Designing a minibinder for a Nostoc zinc finger protein

The target is a TFIIB-type zinc finger domain-containing protein from uncultured Nostoc sp.

Target sequence: MNLEAVENEGNRPGKPSTFACPDCGGTLWELEEGNLLRFRCRTGHAYSAESLLATQSDAIEDALWIASRVLEEKASLSHCLASRMEARNLSLAAQRLKEEAHSALERSAIIREVLLKNYANTGVD

Starting binder: SLEERIRRIAREEMEENGLSEKEIEEKIEVLIDVYEVLVAKGYSDAQIMDIIQELIKIFIRQAKQ

Modelled complex:
């Protein structure tokens, strides 16, 4: 809804896009500069349509790798805690933690399948 | 809430594209896990929605293969 970004250049004000700025995370505004579609965030980061598409793909891949790794770490911790609960004869708590670990690994595996199938040729390490 | 919005959008789009109820429920839980991780890592709402919507598109594309 905020159209402030382009009012001082003599063009019609831009409109907010649904995209986040890869540099700062803020809303990108769509701008038409003649026949060219451009995007700009509030802090001034600017993209062509082509550069935005490439940067978005990289950012999405990075975020999915982060999510997958965090889920695996949570599963590892849940498994460790389950072992401690078993040692204390807290069997119901241990079982719940084992189930949480298994569930987290299943969902991480779904994310990793997405990454391998859709982003494999961009490197995984 | 953003979580409720994610659940609604994901269900609507996956149902519209013919995914089974079991698959929809499974994929929604993945989306919510991603959402929760990204919130904790400090991603903005706009960044999270970009990522979630792309994941939904990917899940739908995979189901049609």
């Amino acid at each position: 809804m905020n159209l402030e970004a382009v009012e001082n250049e003599g063009n019609r004000p831009g409109k907010p896009s649904t995209f986040a700025c890869p540099d700062c995370g803020g809303t990108l505004w769509e701008l038409e500069e003649g026949n060219l579609l451009r995007f700009r965030c509030r802090t001034g980061h600017a993209y062509s349509a082509e550069s935005l598409l490439a940067t978005q793909s990289d950012a999405i891949e990075d975020a999915l790798w982060i999510a997958s790794r965090v889920l695996e770490e949570k599963a590892s911790l849940s498994h460790c805690l389950a072992s401690r609960m078993e040692a204390r004869n807290l069997s119901l708590a241990a079982q719940r933690l084992k189930e949480e670990a298994h569930s987290a690994l299943e969902r991480s595996a779904i994310i990793r399948e997405v990454l391998l199938k859709n982003y494999a040729n961009t490197g995984v390490d | 809430s953003l979580e409720e919005r994610i659940r609604r959008i994901a269900r609507e789009e996956m149902e519209e594209n013919g995914l089974s109820e079991k698959e929809i429920e499974e994929k929604i839980e993945v989306l919510i896990d991603v959402y929760e991780v990204l919130v904790a890592k400090g991603y903005s709402d706009a960044q999270i929605m970009d990522i979630i919507q792309e994941l939904i598109k990917i899940f739908i594309r995979q189901a049609k293969q």

Every structure here, and the effect of every swap, comes from computed predictions rather than measurements.

Trial 1. With the starting binder as the template, what do V30L, D33E and Y43F do? On binder helix 2, V30 rests against target R107, I110 and I111, while D33 touches target L71 and forms a salt bridge with R107. Loop residue Y43 meets target A63. Result: A large predicted loss, so the template stays. The binder can no longer be placed with confidence. The longer side chains at 30 and 33 may crowd the interface, but no one swap can be blamed.

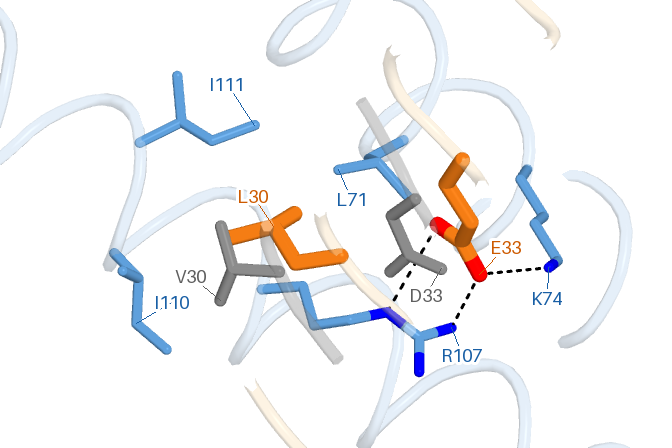
V30L and D33E near target L71, R107, I110 and I111, with old side chains in gray, new ones in orange and target residues in blue. These views use one predicted model apiece and draw its polar contacts as dashes; a bond that most other predictions lack is treated as absent in the text.

Trial 2. What about V30W alone, replacing the valine that lies against target R107, I110 and I111? Result: Predicted affinity decreases sharply, and V30 remains. Again no reliable binding arrangement emerges. Tryptophan is probably too bulky for this patch, which would also fit the earlier loss with leucine.

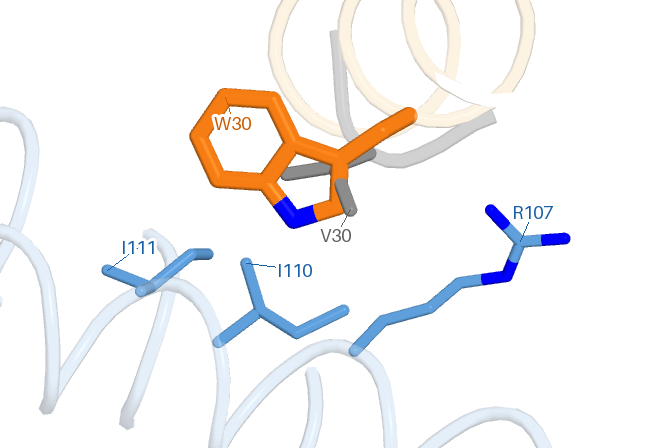
V30W beside target R107, I110 and I111.

Trial 3. On binder helix 3, D50 touches target loop residues F19 and A20 and hydrogen-bonds to the A20 backbone. How does D50Q fare? Result: It is far superior by the score and becomes the template. The longer, neutral glutamine only grazes target A20 and Q56, and binder A46 loses its packing against A20. These contacts do not explain the gain.

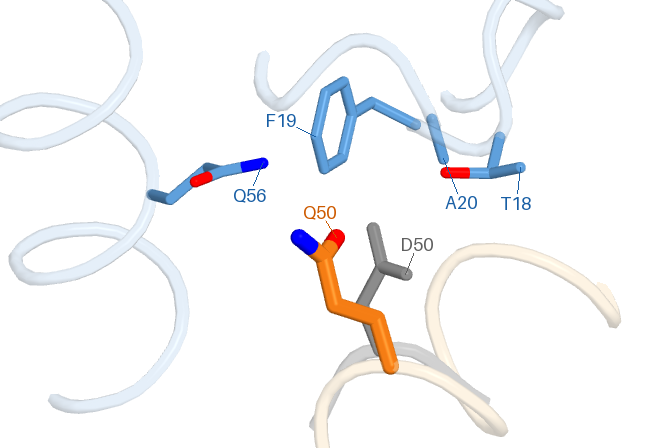
D50Q with target T18, F19, A20 and Q56.

Trial 4. Binder L38, Y43 and I51 all contact target A63, and I51, on helix 3, also meets target I60. What follows from L38F, Y43K and I51L? Result: The set is predicted to stabilize the complex, and all three swaps enter the template. F38 stays on target A63, K43 has no lasting contact, and L51 spreads across target Q56, A59 and I60. Binder K41 gains a salt bridge with target D62, and binder Q47 a hydrogen bond to the target C21 backbone. Binder V37 trades target V70 for A63, while binder V34 leaves target L64 and I111. The helices may be settling into a better fit, though the contribution of each swap is unknown.

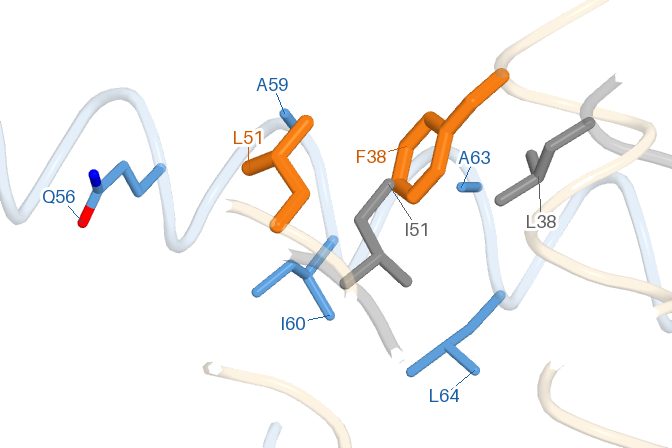
I51L and L38F with target Q56, A59, I60, A63 and L64.

Trial 5. What happens with K27R, A46R and K57Q? K27, on helix 2, brushes target I110. On helix 3, A46 skims target A20 and K57 has no regular partner. Result: Predicted affinity is about the same, and the template is unchanged. R27 now lies against target I110, R46 contacts target A20 and hydrogen-bonds to T27, and Q57 stays free. Binder E54 gains contact with target I60, but binder Q62 loses its hydrogen bond to target N118, so the changes may offset one another.

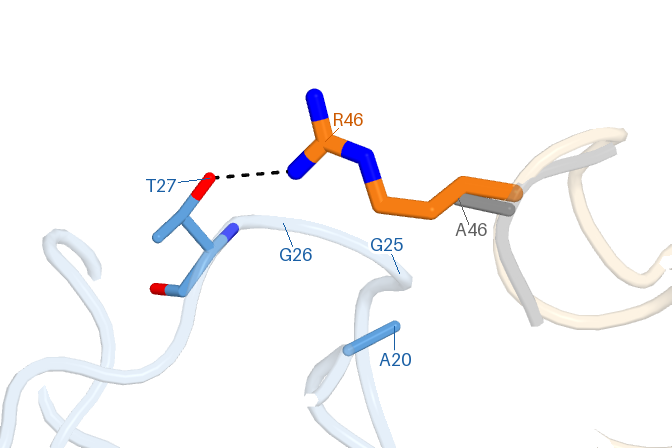
A46R near target A20, G25, G26 and T27.

Trial 6. How does A46R do by itself, given the alanine's faint contact with target A20? Result: The swap is predicted to be harmless but offers no clear gain, so A46 stays. The arginine reaches target A20 and T27 and hydrogen-bonds to the latter. That bond may only repay the cost of restraining a flexible side chain and displacing its water.

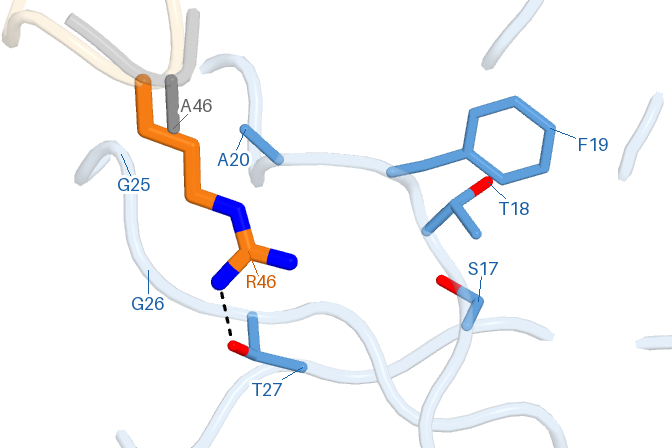
A46R with target F19, A20, G25 and T27 among the surrounding residues.

Trial 7. Binder E26, on helix 2, leans on target I110. What is the effect of E26V? Result: The two designs are about level by the score, and E26 is retained. Valine contacts target E106 as well as I110, but a nonpolar side chain seems to add little here.

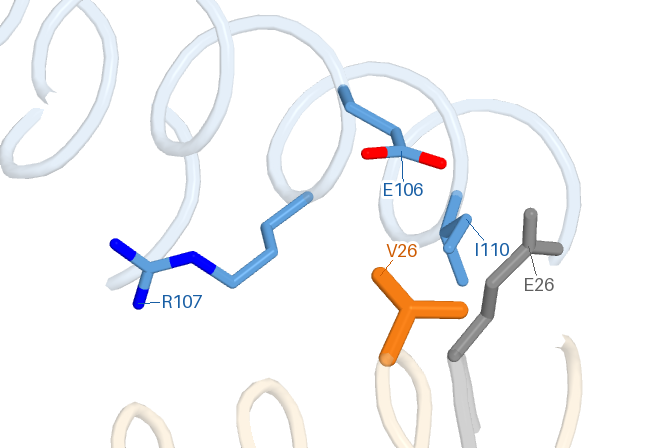
E26V beside target E106, R107 and I110.

Trial 8. What comes of E26K, K41L and Q50Y? In the template, E26 touches target I110 and K41 pairs with target D62, while Q50 now contacts target F19 and hydrogen-bonds to the A20 backbone. Result: The combination is predicted to be harmful and is dropped. K26 forms a salt bridge with target E106, while L41 gives up the D62 bridge and meets target I66. Y50 keeps F19 but hydrogen-bonds to target Q56 instead of the backbone. Binder E29 and F59 gain contacts with target R107 and I110, respectively. The lost polar interactions may be worth more than their replacements.

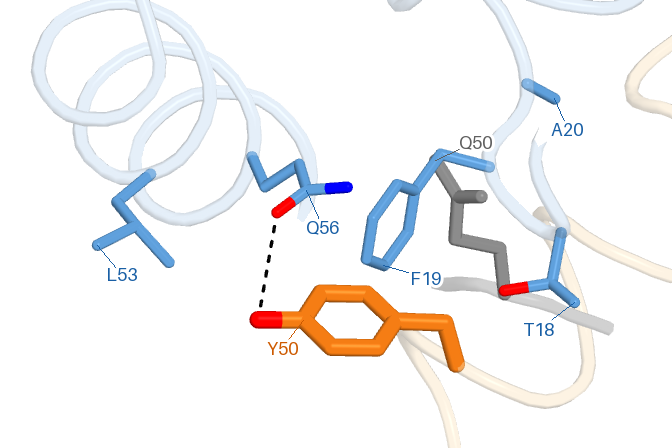
Q50Y with target T18, F19, A20, L53 and Q56.

Trial 9. Binder A10, on helix 1, and E25 and I28, on helix 2, make no consistent target contact. What do A10G, E25D and I28V change? Result: There is neither a clear predicted gain nor a loss, and the template stands. The smaller side chains do not engage the target either, which probably explains the tie. Binder E26 comes close to the like-charged target E106 with no evident net cost.

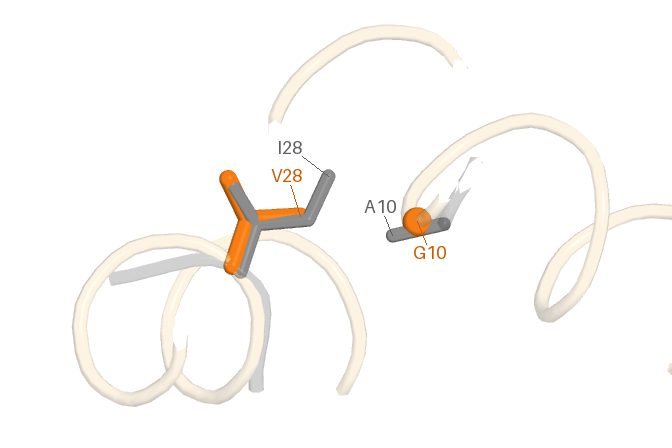
A10G and I28V, with no target residue near enough to be drawn.

Trial 10. How do Q50N, E54I and Q62D, all on helix 3, affect the design? Q50 contacts target F19 and the A20 backbone, E54 grazes target I60, and Q62 meets target V114 and K117 and hydrogen-bonds to N118. Result: Predicted affinity increases, and this becomes the template. N50 keeps F19 and hydrogen-bonds to the backbone of both target T18 and A20. I54 settles against target Q56 and I60. Binder D62 leaves V114 but retains K117 and the N118 bond. Binder R61 also bonds to N118, and binder K27 closes on target I110. The short amide may suit the loop, and isoleucine the nonpolar I60, but their effects are not separated here.

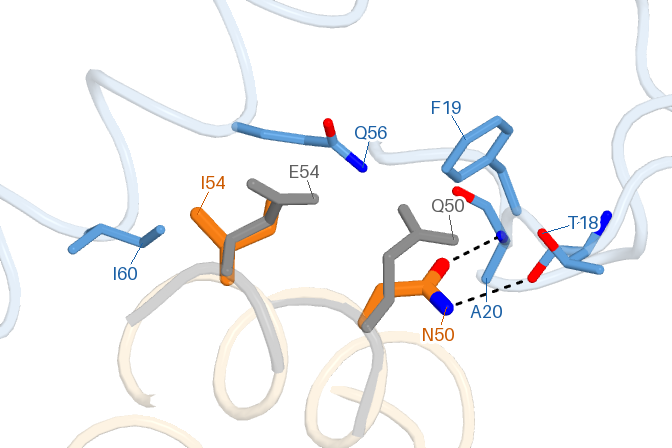
Q50N and E54I with target T18, F19, A20, Q56 and I60.

Trial 11. Binder E29, on helix 2, and loop residue S44 lightly touch target R107 and G25, respectively, while F59, on helix 3, rests on target V114. What about E29K, S44A and F59H? Result: They are predicted to destabilize the complex greatly, and none is kept. The modelled placement is too uncertain to give contacts. Possible causes include a positive charge near R107, a more polar ring against V114, or the loss of a serine that could cap helix 3.

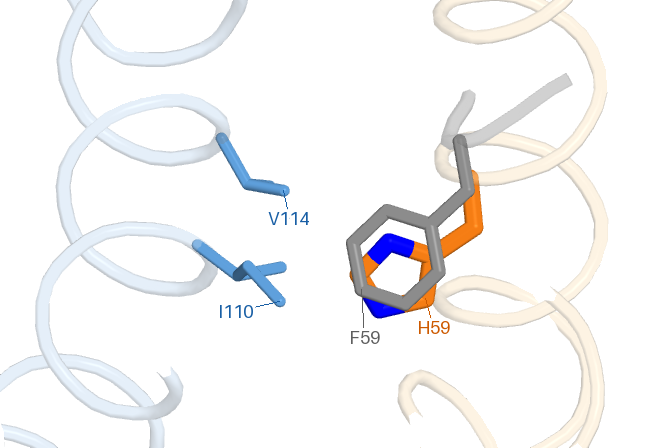
F59H beside target I110 and V114.

Trial 12. What do E26Q, V37I and R61H do together? E26 touches target I110, V37 on helix 2 sits among target A63, I66 and A67, and R61 hydrogen-bonds to target N118. Result: The variant is far inferior by the score, so the template stays. Q26 holds on to I110, but I37 keeps only A67, and H61 has no stable partner. Binder N50 loses target F19 and its bond to T18, while binder I58 gains target Y119. Extra bulk at 37 may push the binder out of position, although that swap is not tested alone.

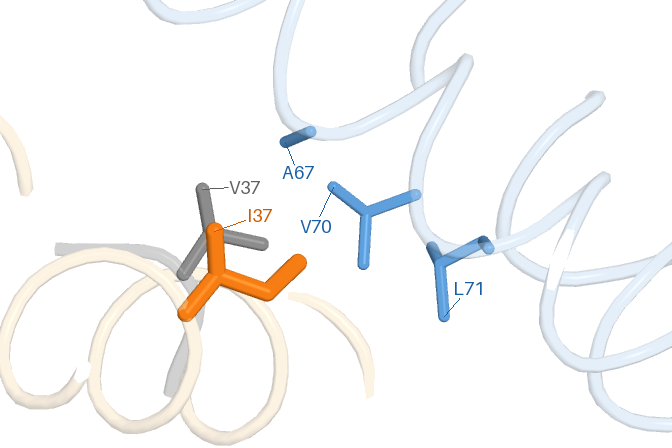
V37I near target A67, V70 and L71, with the old binder overlaid on the new pose.

Trial 13. Binder N50 contacts target F19 and hydrogen-bonds to the backbone at T18 and A20. What happens when N50D restores the starting residue? Result: Predicted affinity hardly moves, and N50 stays. Aspartate keeps F19 and the A20 bond but lacks the T18 bond, which therefore seems dispensable. Since replacing aspartate gives a large predicted gain in trial 3, the preference here probably depends on the rest of the interface.

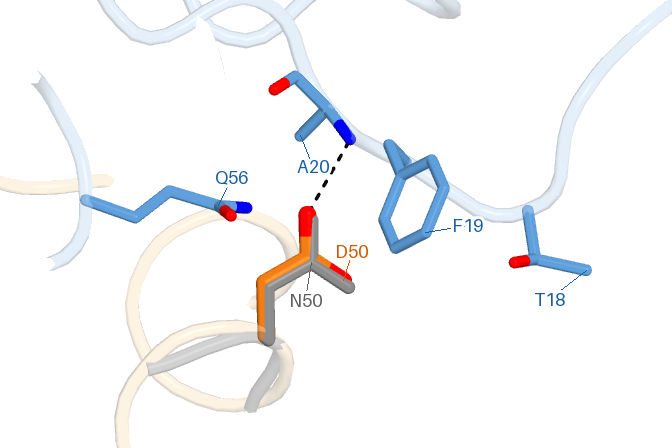
N50D with target T18, F19, A20 and Q56.

Trial 14. How do K27W, R61Q and D62Q compare with the template? Binder K27 touches target I110, binder R61 and D62 both hydrogen-bond to target N118, and D62 also meets target K117. Result: They are roughly equal by the score and are not adopted. W27 covers target I110 and V114, Q61 disengages, and Q62 adds V114 to the aspartate's contacts. Binder V34 and F59 pick up target A63 and L64, respectively. Either the extra packing offsets the lost bond, or neither matters much.

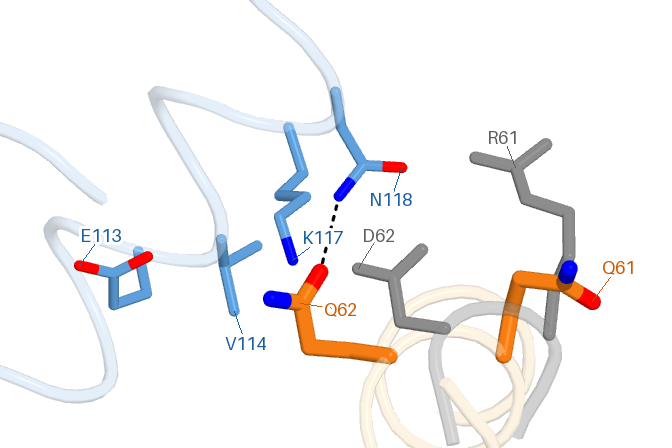
D62Q and R61Q near target E113, V114, K117 and N118.

Trial 15. Binder L51 spans target Q56, A59 and I60. What does L51A do? Result: A predicted loss, and leucine is retained. Alanine reaches only I60. With just one swap involved, the likely cause is the loss of leucine's broader nonpolar contact with the target helix.

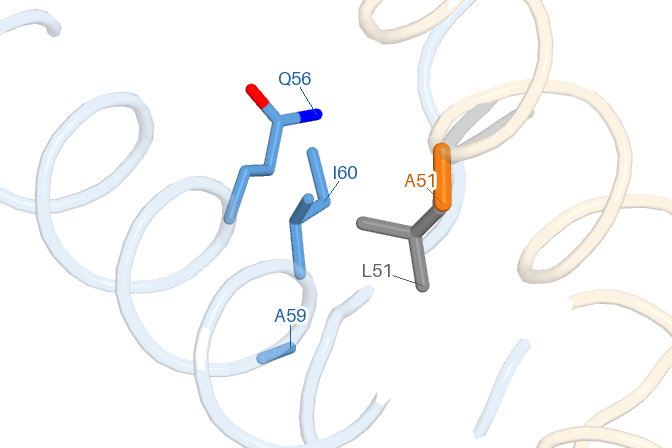
L51A beside target Q56, A59 and I60.

Trial 16. What follows from Q47Y, I54V and I58V on helix 3? Q47 touches target G25 and hydrogen-bonds to the backbone of C21 and P22. I54 lies on target Q56 and I60, and I58 skims target V114, N118 and Y119. Result: The set is predicted to be very harmful and is discarded. Y47 keeps G25 but neither backbone bond, V54 keeps only I60, and V58 meets V114. Binder V37 shifts from target A63 and I66 toward V70, binder F38 and K41 move onto I66, and K41 loses its salt bridge with target D62. Losing these polar anchors along with some packing plausibly accounts for the drop.

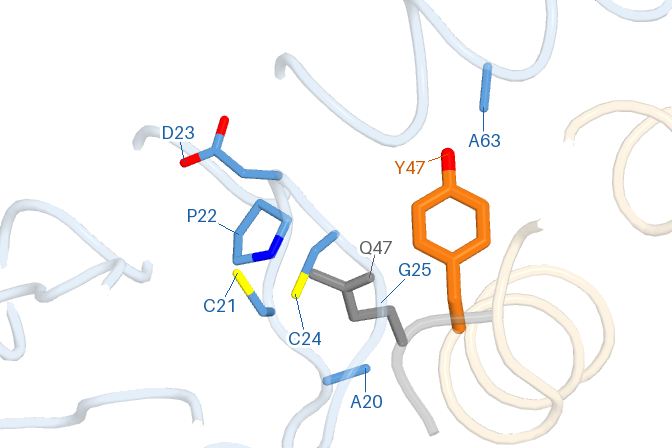
Q47Y with the target loop from A20 to G25 and target A63.

Trial 17. How does E26I fare in place of the glutamate that touches target I110? Result: It is predicted to be about neutral, and the template keeps E26. Isoleucine contacts target E106, R107 and I110, while binder K27 loses I110. As with valine, more contact at this position appears to bring little.

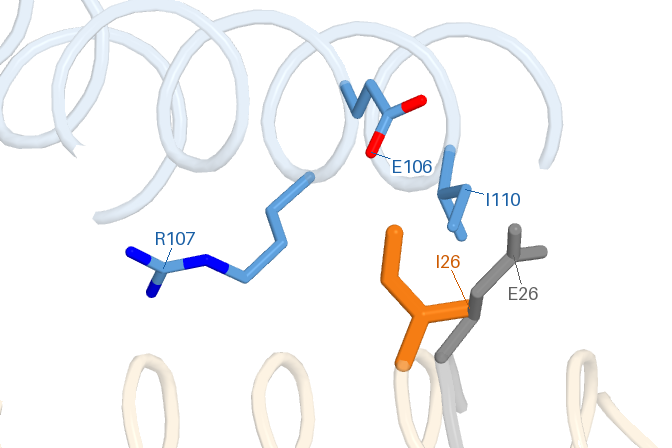
E26I beside target E106, R107 and I110.

The best design overall is the template from trial 10, which differs from the start by L38F, Y43K, D50N, I51L, E54I and Q62D. It is far superior to the starting binder by the score, and its interface is predicted with confidence.

Final binder: SLEERIRRIAREEMEENGLSEKEIEEKIEVLIDVYEVFVAKGKSDAQIMNLIQILIKIFIRDAKQ

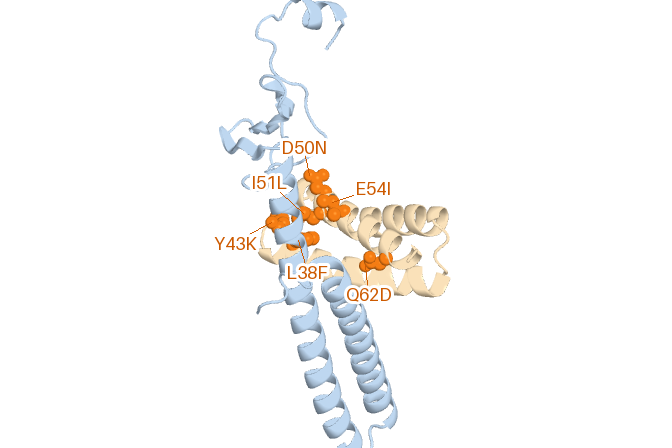
The whole final complex, with the target in pale blue, the binder in pale orange and side chains that differ from the start as orange spheres.

What does this target want from a binder? The predictions favor nonpolar side chains of the right size on binder helices 2 and 3. Leucine at 51, against target Q56, A59 and I60, is preferred to alanine, and valine at 30, against target R107, I110 and I111, is much preferred to tryptophan. Evidence from combined swaps also supports binder V37 and F38 at target A63, binder I54 at target I60, and binder F59 at target V114. Binder L55, which meets target L64, is untested.

Around this core, the favored designs pair binder D33 with target R107 and binder K41 with target D62, and offer the amide of binder Q47 to the target's loop backbone. In the final setting, either asparagine or aspartate serves at binder 50. Binder R61 and D62 reach target N118 but appear replaceable, and extra contacts from binder 26 or 46 bring no clear predicted gain. The predictions argue most directly against bulk at 30 and trimming 51. Less certainly, because the swaps come in groups, they argue against enlarging 37, making 59 polar, placing a positive charge at 29, or giving up the polar contacts at 41 and 47.